# Reading a designed interface on a single-stranded DNA-binding protein

The target is a single-stranded DNA-binding protein from a Chloroflexota bacterium, and the sequence shown may be only one domain of it. Proteins of this family coat and protect exposed single strands of DNA.

Target sequence: MRQRSYSMFFQVQAFGKVERDPELHIAKDGTPFSEFSLAVTKKRCVEDVTIWLFCYAWGGQAETIKRSVTEGSMLFVQGDFTPHRYTTEDGKQGLSLEVNVEKFSFVDGSKLQGNGQQLCEL

The site lies mostly on the target's β-strands. It is rich in aromatic side chains: Phe33, Trp52, Phe54, Tyr56, Trp58 and Tyr86. Among them sit two histidines, His25 and His84, and several acids, including Glu23, Glu35, Glu89 and Glu98. A binder here meets broad, greasy ring surfaces broken up by negative charge, along with strand backbone that can form hydrogen bonds.

The binder is a 90-residue miniprotein with one main helix, four strands and connecting loops.

Starting binder: QNNLPDWLVEEIRAEARERLRRSRNPFQEAFRFPVPDPDGDDTYYLRVYAERAPGPDGRPRWRLAVYVVDEDDFGSGPLPPEPAAILRLD

Computed backbone of the complex, before any changes:
Amino acid sequence: MRQRSYSMFFQVQAFGKVERDPELHIAKDGTPFSEFSLAVTKKRCVEDVTIWLFCYAWGGQAETIKRSVTEGSMLFVQGDFTPHRYTTEDGKQGLSLEVNVEKFSFVDGSKLQGNGQQLCEL
Amino acid sequence: QNNLPDWLVEEIRAEARERLRRSRNPFQEAFRFPVPDPDGDDTYYLRVYAERAPGPDGRPRWRLAVYVVDEDDFGSGPLPPEPAAILRLD
């Protein structure tokens, strides 16, 4: 009986606002890498909650992001959730909410009218 | 703890000050940047995790956990078990 290993994954989909213009880096081998922070505000009936995702992308997509995405851009993002634990002062640990972006698109408000933006207006 | 040469710490502080000055996140920031070695062909690949923490005057200050990683780990790879430096920004 052959054993098989299974790859586990965690994907996220988020719609949010870009907090600052993306940064672009060129690695030594010429591979571009970009990063940006995405603020996702969920409407709650009691109070709104904002979560920041630290998004990054590689290759041609990274260059496209740098050219076309700016502070305030409204983006749909889909990718691997890649959180990292890090150690802070006194040996305490933090957790970074990071996303390796596989897909993104600009969101025109008219294209989203039938979906998620009215969930809490009941 | 700081296992990095002083010139690299200065580069990290300068970059972090620039990136964090405009932050609207009340809790944390995460960012990455490369620093070319001034004496060679190598590049340091840095992953920086910043948290707001109370300063000596009670105002929030940034505290950085700085990791040096291999190029392949610059985006999404595992972090080393310990940071290379823990720094405070004024």

Each design below changed the parent, meaning the best design so far. A mutation became part of the parent only if it was predicted to improve binding; otherwise it was dropped. Both the structures and the binding effects described here were calculated, and nothing was measured in a laboratory.

## 1. E51Y

The first design carried E51Y, on the binder's second strand, and the mutation was predicted to strengthen binding. Glu51 had formed a hydrogen bond to the target's Tyr86 and packed against Tyr86 and Thr88. Tyr51 gave up that hydrogen bond but still packed against both residues. Elsewhere, the binder's Gln28 lost its hydrogen bond to Tyr86, while the backbone of Pro81 gained one to Thr87. A likely reason for the gain is that an aromatic ring suits the neighboring Tyr86 better than a charged carboxylate does. E51Y joined the parent.

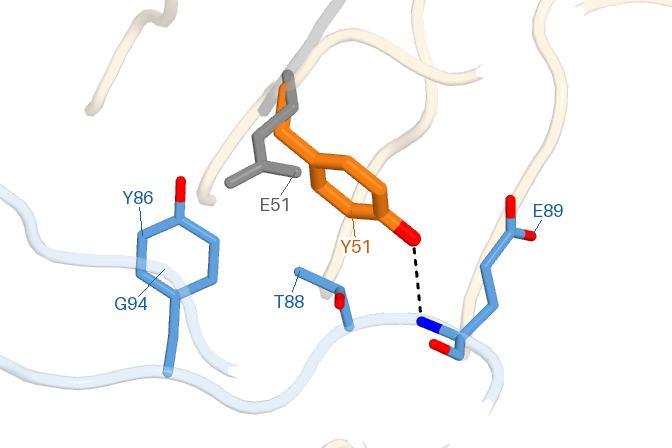
Close-up of E51Y, with the old side chain in gray, the new one in orange and the target's Tyr86, Thr88, Glu89 and Gly94 in blue. The close-ups each come from a single predicted structure, whose polar contacts are dashed; the description keeps to bonds found in a majority of the models.

## 2. R32L

R32L, on the binder's first strand, was also predicted to boost binding. Arg32 had been busy: its backbone formed hydrogen bonds to the target's His25 and Glu35, and its side chain packed on Phe33 and Tyr56 and paired with Glu98. Leu32 kept only a packing contact with His25. Around it, the binder's Arg47 formed a salt bridge with Glu35, Arg19 switched its salt bridge from Glu35 to Glu23, and Tyr49 gained a hydrogen bond to His84. Perhaps an uncharged side chain was simply cheaper to bury among these rings, because a buried charge must give up water. The new parent carried both E51Y and R32L.

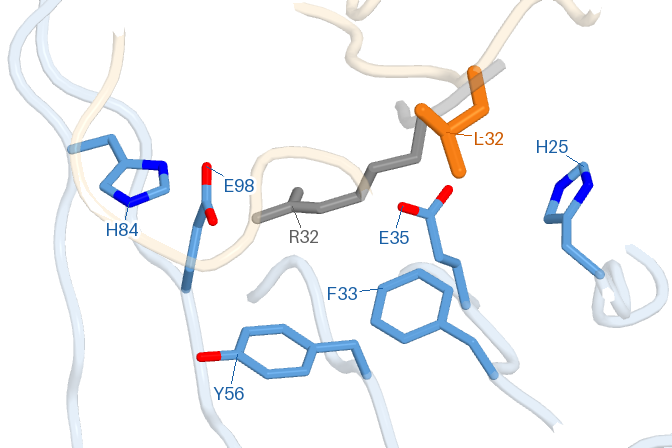
Close-up of R32L with the target's His25, Phe33, Glu35, Tyr56, His84 and Glu98.

## 3. Y67S

On the third strand, Y67S was predicted to be severely harmful. Tyr67 had packed against the target's Tyr86, and its side chain had formed a hydrogen bond to the backbone of Thr87. Ser67 made no lasting contact with the target at all. The binder's Leu32 and Phe74 also lost their packing on His25. Serine is probably too small to replace the lost aromatic surface. The parent stayed as it was.

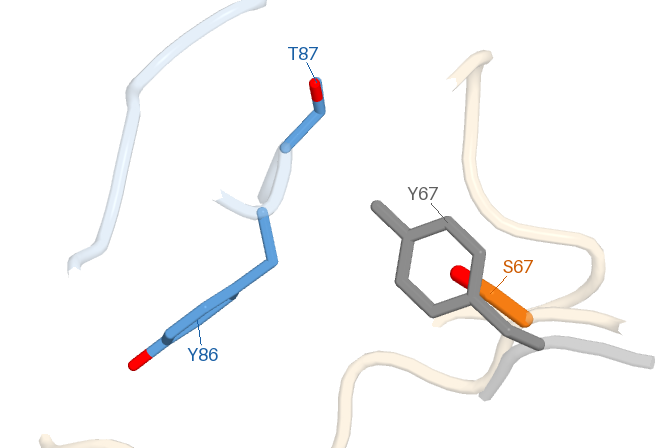
Close-up of Y67S with the target's Tyr86 and Thr87.

## 4. R63N

R63N, also on the third strand, was predicted to be harmless, leaving binding about where it was. Arg63 had formed a salt bridge with the target's Glu89, whereas the shorter, uncharged Asn63 came only marginally near it. The salt bridge therefore seems to have added little, perhaps because both charges are also well satisfied by water when apart. With no predicted gain, the mutation was not kept.

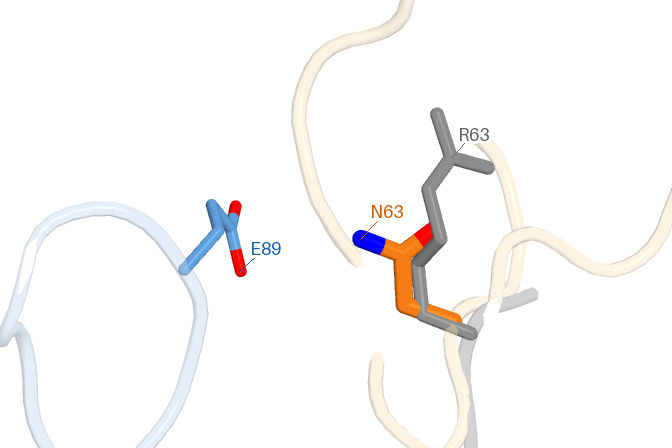
Close-up of R63N with the target's Glu89.

## 5. S76L

S76L, in the loop before the fourth strand, was predicted to weaken binding. Ser76 had rested against the target's Tyr56 while its backbone formed a hydrogen bond to His84. Leu76 packed more widely, on Tyr56, Trp58 and Asn100, but the backbone hydrogen bond disappeared. The binder's Arg47 also lost its salt bridge with Glu35. One reading is that the bulkier side chain disturbed a close-fitting loop, and that the extra greasy contact did not make up for it.

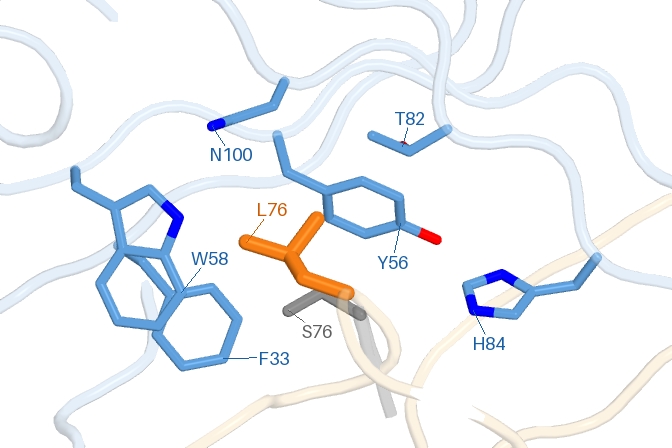
Close-up of S76L with the target's Phe33, Tyr56, Trp58, Thr82, His84 and Asn100.

## 6. Y49I

Y49I, on the second strand, was predicted to diminish binding. Tyr49 had formed hydrogen bonds to the target's His84 and Glu98 and packed on Tyr86 and Ser96. Ile49 kept only the packing on Tyr86, although the binder's Gln28 picked up new contacts with Ser96. Isoleucine is greasy but has no ring, so the loss of aromatic surface is a plausible cause. The lost hydrogen bonds might matter too, and this mutation alone cannot separate the two.

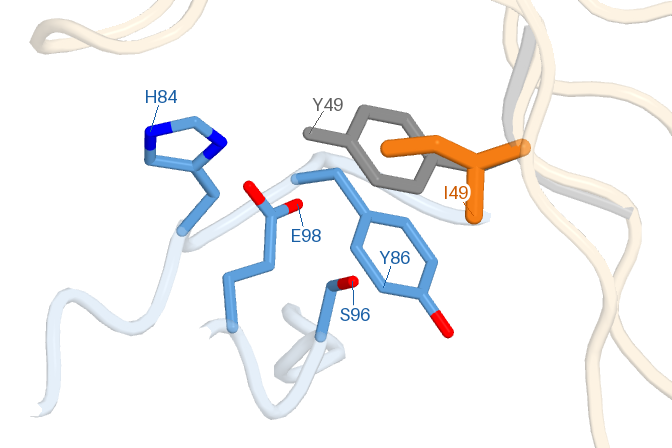
Close-up of Y49I with the target's His84, Tyr86, Ser96 and Glu98.

## 7. E71R

E71R, in the long loop after the third strand, was predicted to leave binding essentially unchanged. The binder's Glu71 had packed against the target's Lys28, an oppositely charged neighbor. Arg71 instead packed on Ala27 and formed a side-chain hydrogen bond to the backbone of Ile26, and its own backbone bonded to that of Lys28. Meanwhile, the binder's Tyr49 lost its hydrogen bond to His84. The new contacts may have been offset by placing a positive charge near Lys28.

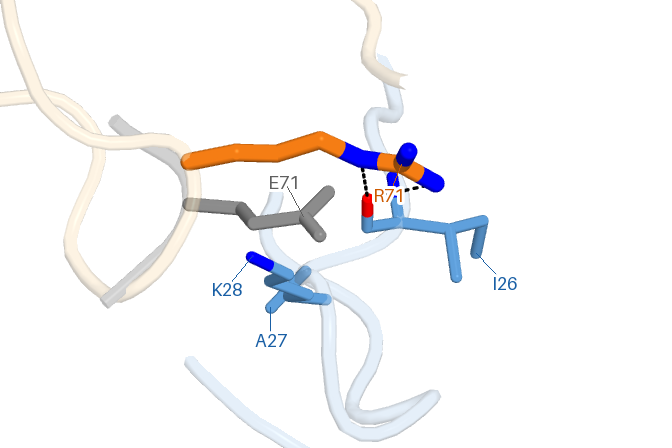
Close-up of E71R with the target's Ile26, Ala27 and Lys28.

## 8. I86L

I86L, on the fourth strand, was predicted to be harmless, with no real change in binding. Ile86 had packed on the target's Thr88; Leu86 did the same and also reached Glu89. The binder's Arg88 gained a salt bridge with Glu89 as well. Isoleucine and leucine are equally greasy and the same size, which probably explains why the swap mattered so little.

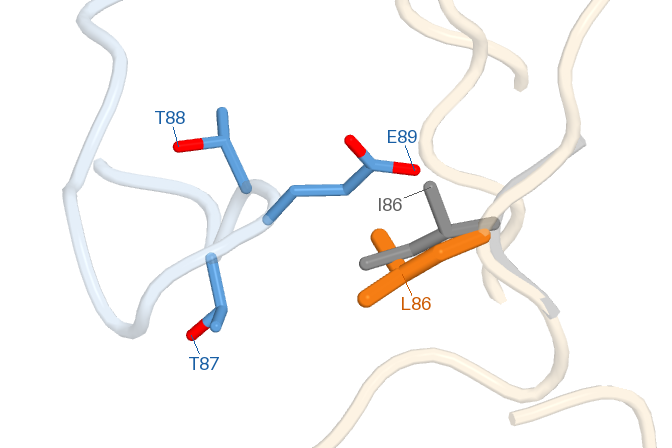
Close-up of I86L with the target's Thr87, Thr88 and Glu89.

## 9. D73A

D73A, in the loop just before the binder's Phe74, was predicted to be harmful. Asp73 itself had only grazed the target's Phe33 and Trp58, and Ala73 made no lasting contact. The larger change was next door, where Phe74 lost its packing on His25 and Ala27. Asp73 may help hold the loop in a shape that presents Phe74 well, but the contacts only hint at this.

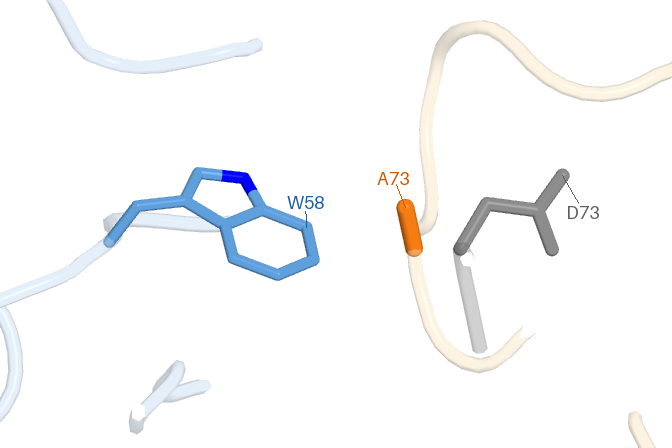
Close-up of D73A with the target's Trp58.

## 10. Q28E

Q28E, in the loop leading into the first strand, was predicted to weaken binding greatly. The side chain of Gln28 had formed a hydrogen bond to the backbone of the target's Leu95. Glu28, almost identical in size, lost that bond and packed on Phe54 instead. The binder's Arg47 also lost its salt bridge with Glu35. Since shape hardly changed, the likely culprit is the negative charge that replaced a neutral amide.

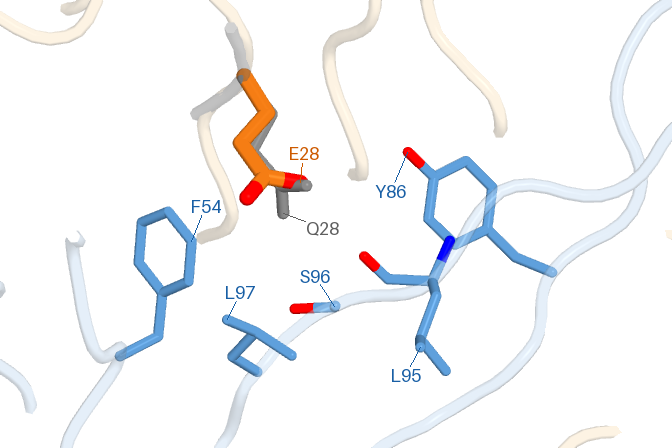
Close-up of Q28E with the target's Phe54, Tyr86, Leu95, Ser96 and Leu97.

## 11. V35A

V35A, on the first strand, was predicted to be harmful even though neither Val35 nor Ala35 made any lasting contact with the target. Several neighbors shifted: the binder's Arg47 moved its salt bridge from Glu35 to Glu98, Arg19 lost its salt bridge with Glu23, and Tyr49 lost its hydrogen bond to His84. The smaller side chain may support the binder's own fold less well, but the contacts do not settle the matter.

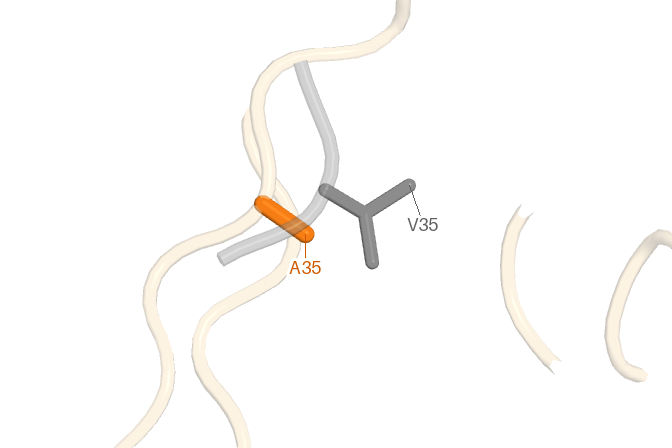
Close-up of V35A, where no target residue is near enough to be drawn.

## 12. Y49F

Y49F returned to the second-strand position already tested with isoleucine, and this time binding was predicted to stay about the same. Phe49 lost the hydrogen bonds to the target's His84 and Glu98, yet it still packed on Tyr86 and Ser96 and added packing on His84. Set beside Y49I, this suggests that the aromatic ring matters more here than the hydroxyl group. The parent kept its tyrosine.

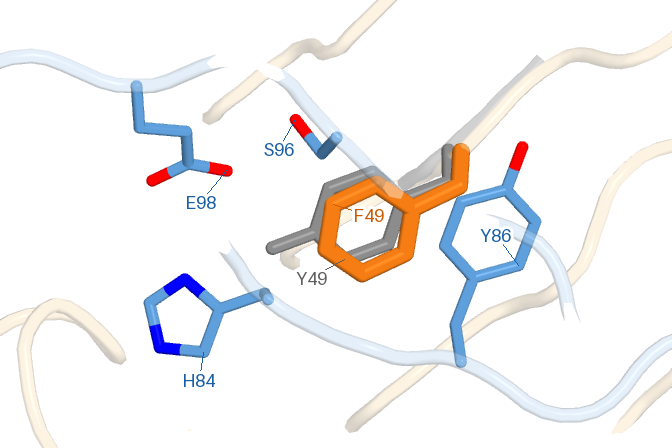
Close-up of Y49F with the target's His84, Tyr86, Ser96 and Glu98.

## 13. Y45N

Y45N, near the start of the second strand, was predicted to diminish binding. Tyr45 had made only slight contact with the target's His25, and Asn45 made none that lasted. The binder's Leu32 lost its packing on His25 too, while Arg19 and Arg47 exchanged their acidic partners for others. The direct loss looks too small to explain the result, so the large ring may also help support its neighbors.

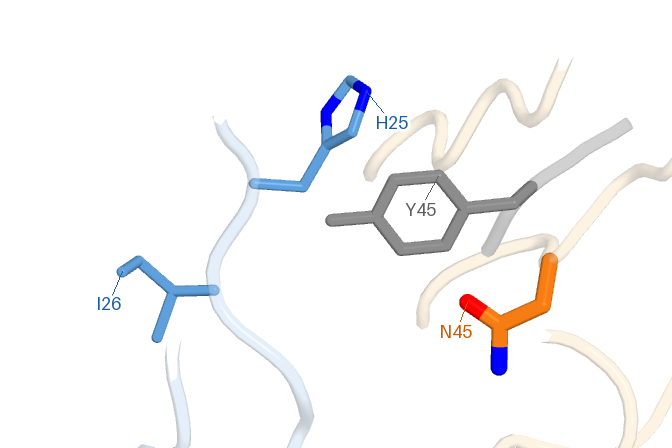
Close-up of Y45N with the target's His25 and Ile26.

## 14. L32K

L32K put a positive charge back at position 32 on the first strand, and it was predicted to weaken binding. Leu32 had only packed on the target's His25. Lys32 made many more contacts: backbone hydrogen bonds to His25 and Glu35, packing on Phe33, and a salt bridge with Glu98. As with the original arginine, a longer list of contacts did not mean a better prediction. Both results fit the idea that burying a charge here costs more than its partners repay.

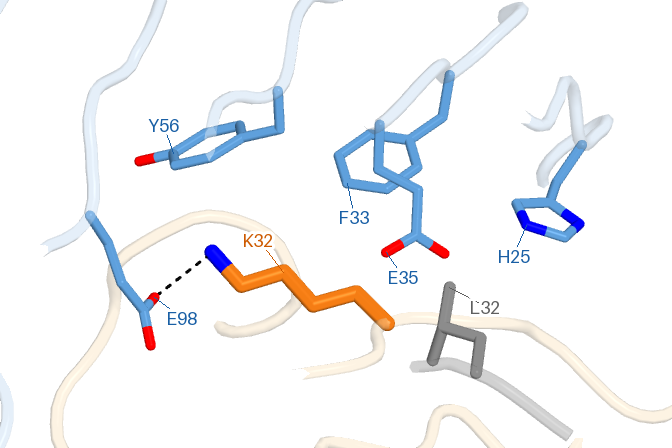
Close-up of L32K with the target's His25, Phe33, Glu35, Tyr56 and Glu98.

## 15. A53R

A53R, at the far end of the second strand, was predicted to be harmless but no improvement. Ala53 had come only slightly near the target's Glu89. Arg53 formed a salt bridge with Glu89, packed on it, and added a hydrogen bond to Thr88. Like R63N, this design suggests that charge pairing with Glu89 earns little, possibly because water already serves that acid well.

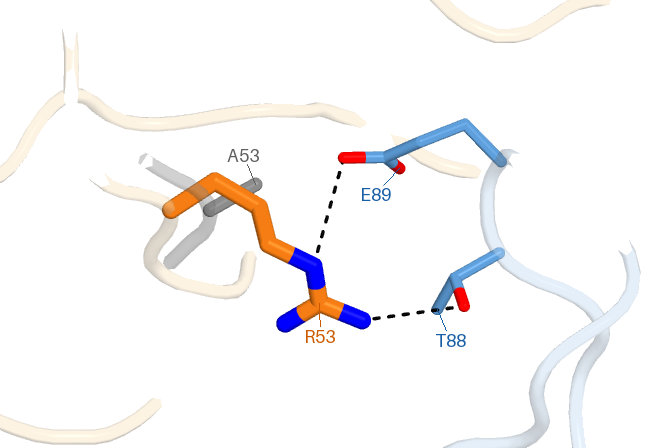
Close-up of A53R with the target's Thr88 and Glu89.

## 16. D73E

D73E kept the negative charge at loop position 73 but lengthened the side chain, and it was predicted to be harmful. Asp73's slight contacts with the target's Phe33 and Trp58 were lost. The binder's Phe74 again lost its packing on His25, and Ser76 lost its packing on Tyr56. Since alanine also did poorly here, charge alone seems not to be enough; the size of aspartate may matter to the loop.

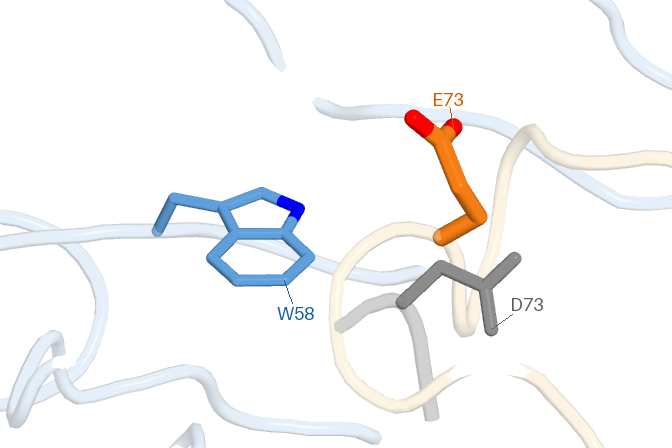
Close-up of D73E with the target's Trp58.

## 17. D42F

D42F, in the loop between the first two strands, was predicted to weaken binding. Asp42 had made no lasting contact, whereas Phe42 packed on the target's Lys28. At the same time, the binder's Leu32 lost its packing on His25, Arg47 its salt bridge with Glu35, and Tyr49 its hydrogen bond to His84. A large greasy ring beside a charged lysine is probably a poor trade, though the contacts do not show which change mattered most.

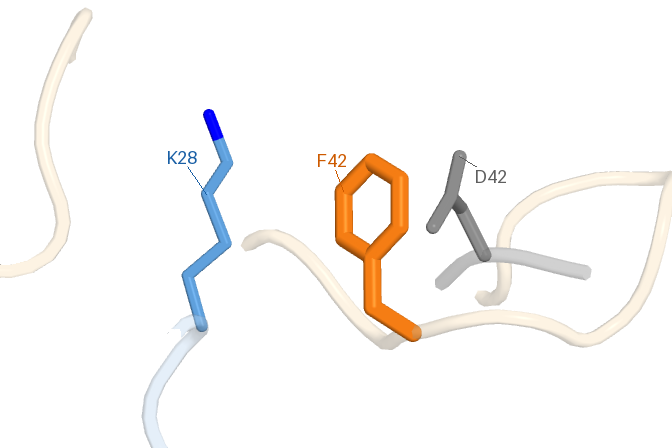
Close-up of D42F with the target's Lys28.

## The final design

The best design overall was the parent carrying E51Y and R32L, and it was predicted to bind much more strongly than the starting binder.

Final binder: QNNLPDWLVEEIRAEARERLRRSRNPFQEAFLFPVPDPDGDDTYYLRVYAYRAPGPDGRPRWRLAVYVVDEDDFGSGPLPPEPAAILRLD

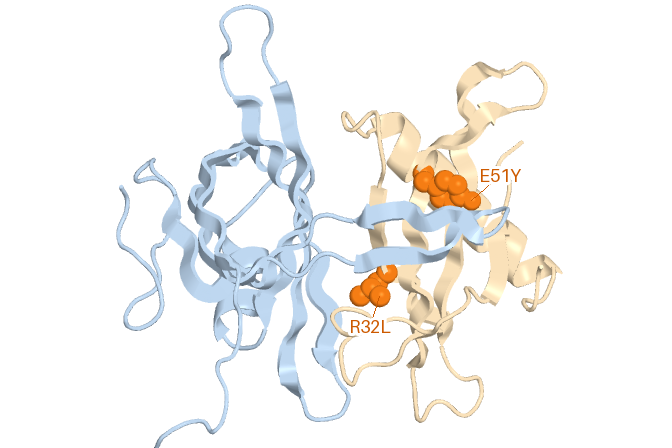
The whole final complex, with the target in pale blue, the binder in pale orange and the side chains that differ from the start as orange spheres.

## What this target wants from a binder

The predictions favor aromatic side chains facing the target's Tyr86. Tyrosine did better than glutamate at position 51, position 49 accepted tyrosine or phenylalanine but not isoleucine, and position 67 suffered badly when its tyrosine became serine. At position 32, near His25 and Phe33, they favor greasy leucine over arginine or lysine, even though the charged residues made more contacts.

Position 28 calls for a neutral side chain that can form a hydrogen bond to the backbone of Leu95; glutamine did this, and glutamate was strongly disfavored. In the loop that carries Phe74, the predictions favor keeping Asp73 and the small Ser76. Phe74 itself, and the Asn25, Pro26 and Phe27 group that packs on Trp52, look important from their contacts but were never tested.

Charge pairing with Glu89 appears optional, judging by positions 53 and 63. Positions 71 and 86 tolerated the changes tried. Val35, Tyr45 and Asp42 touched the target little or not at all, yet altering them was predicted to hurt, for reasons that remain uncertain. The general caution is to avoid burying charge among the rings, trimming away aromatic surface, or judging a mutation by its number of contacts alone.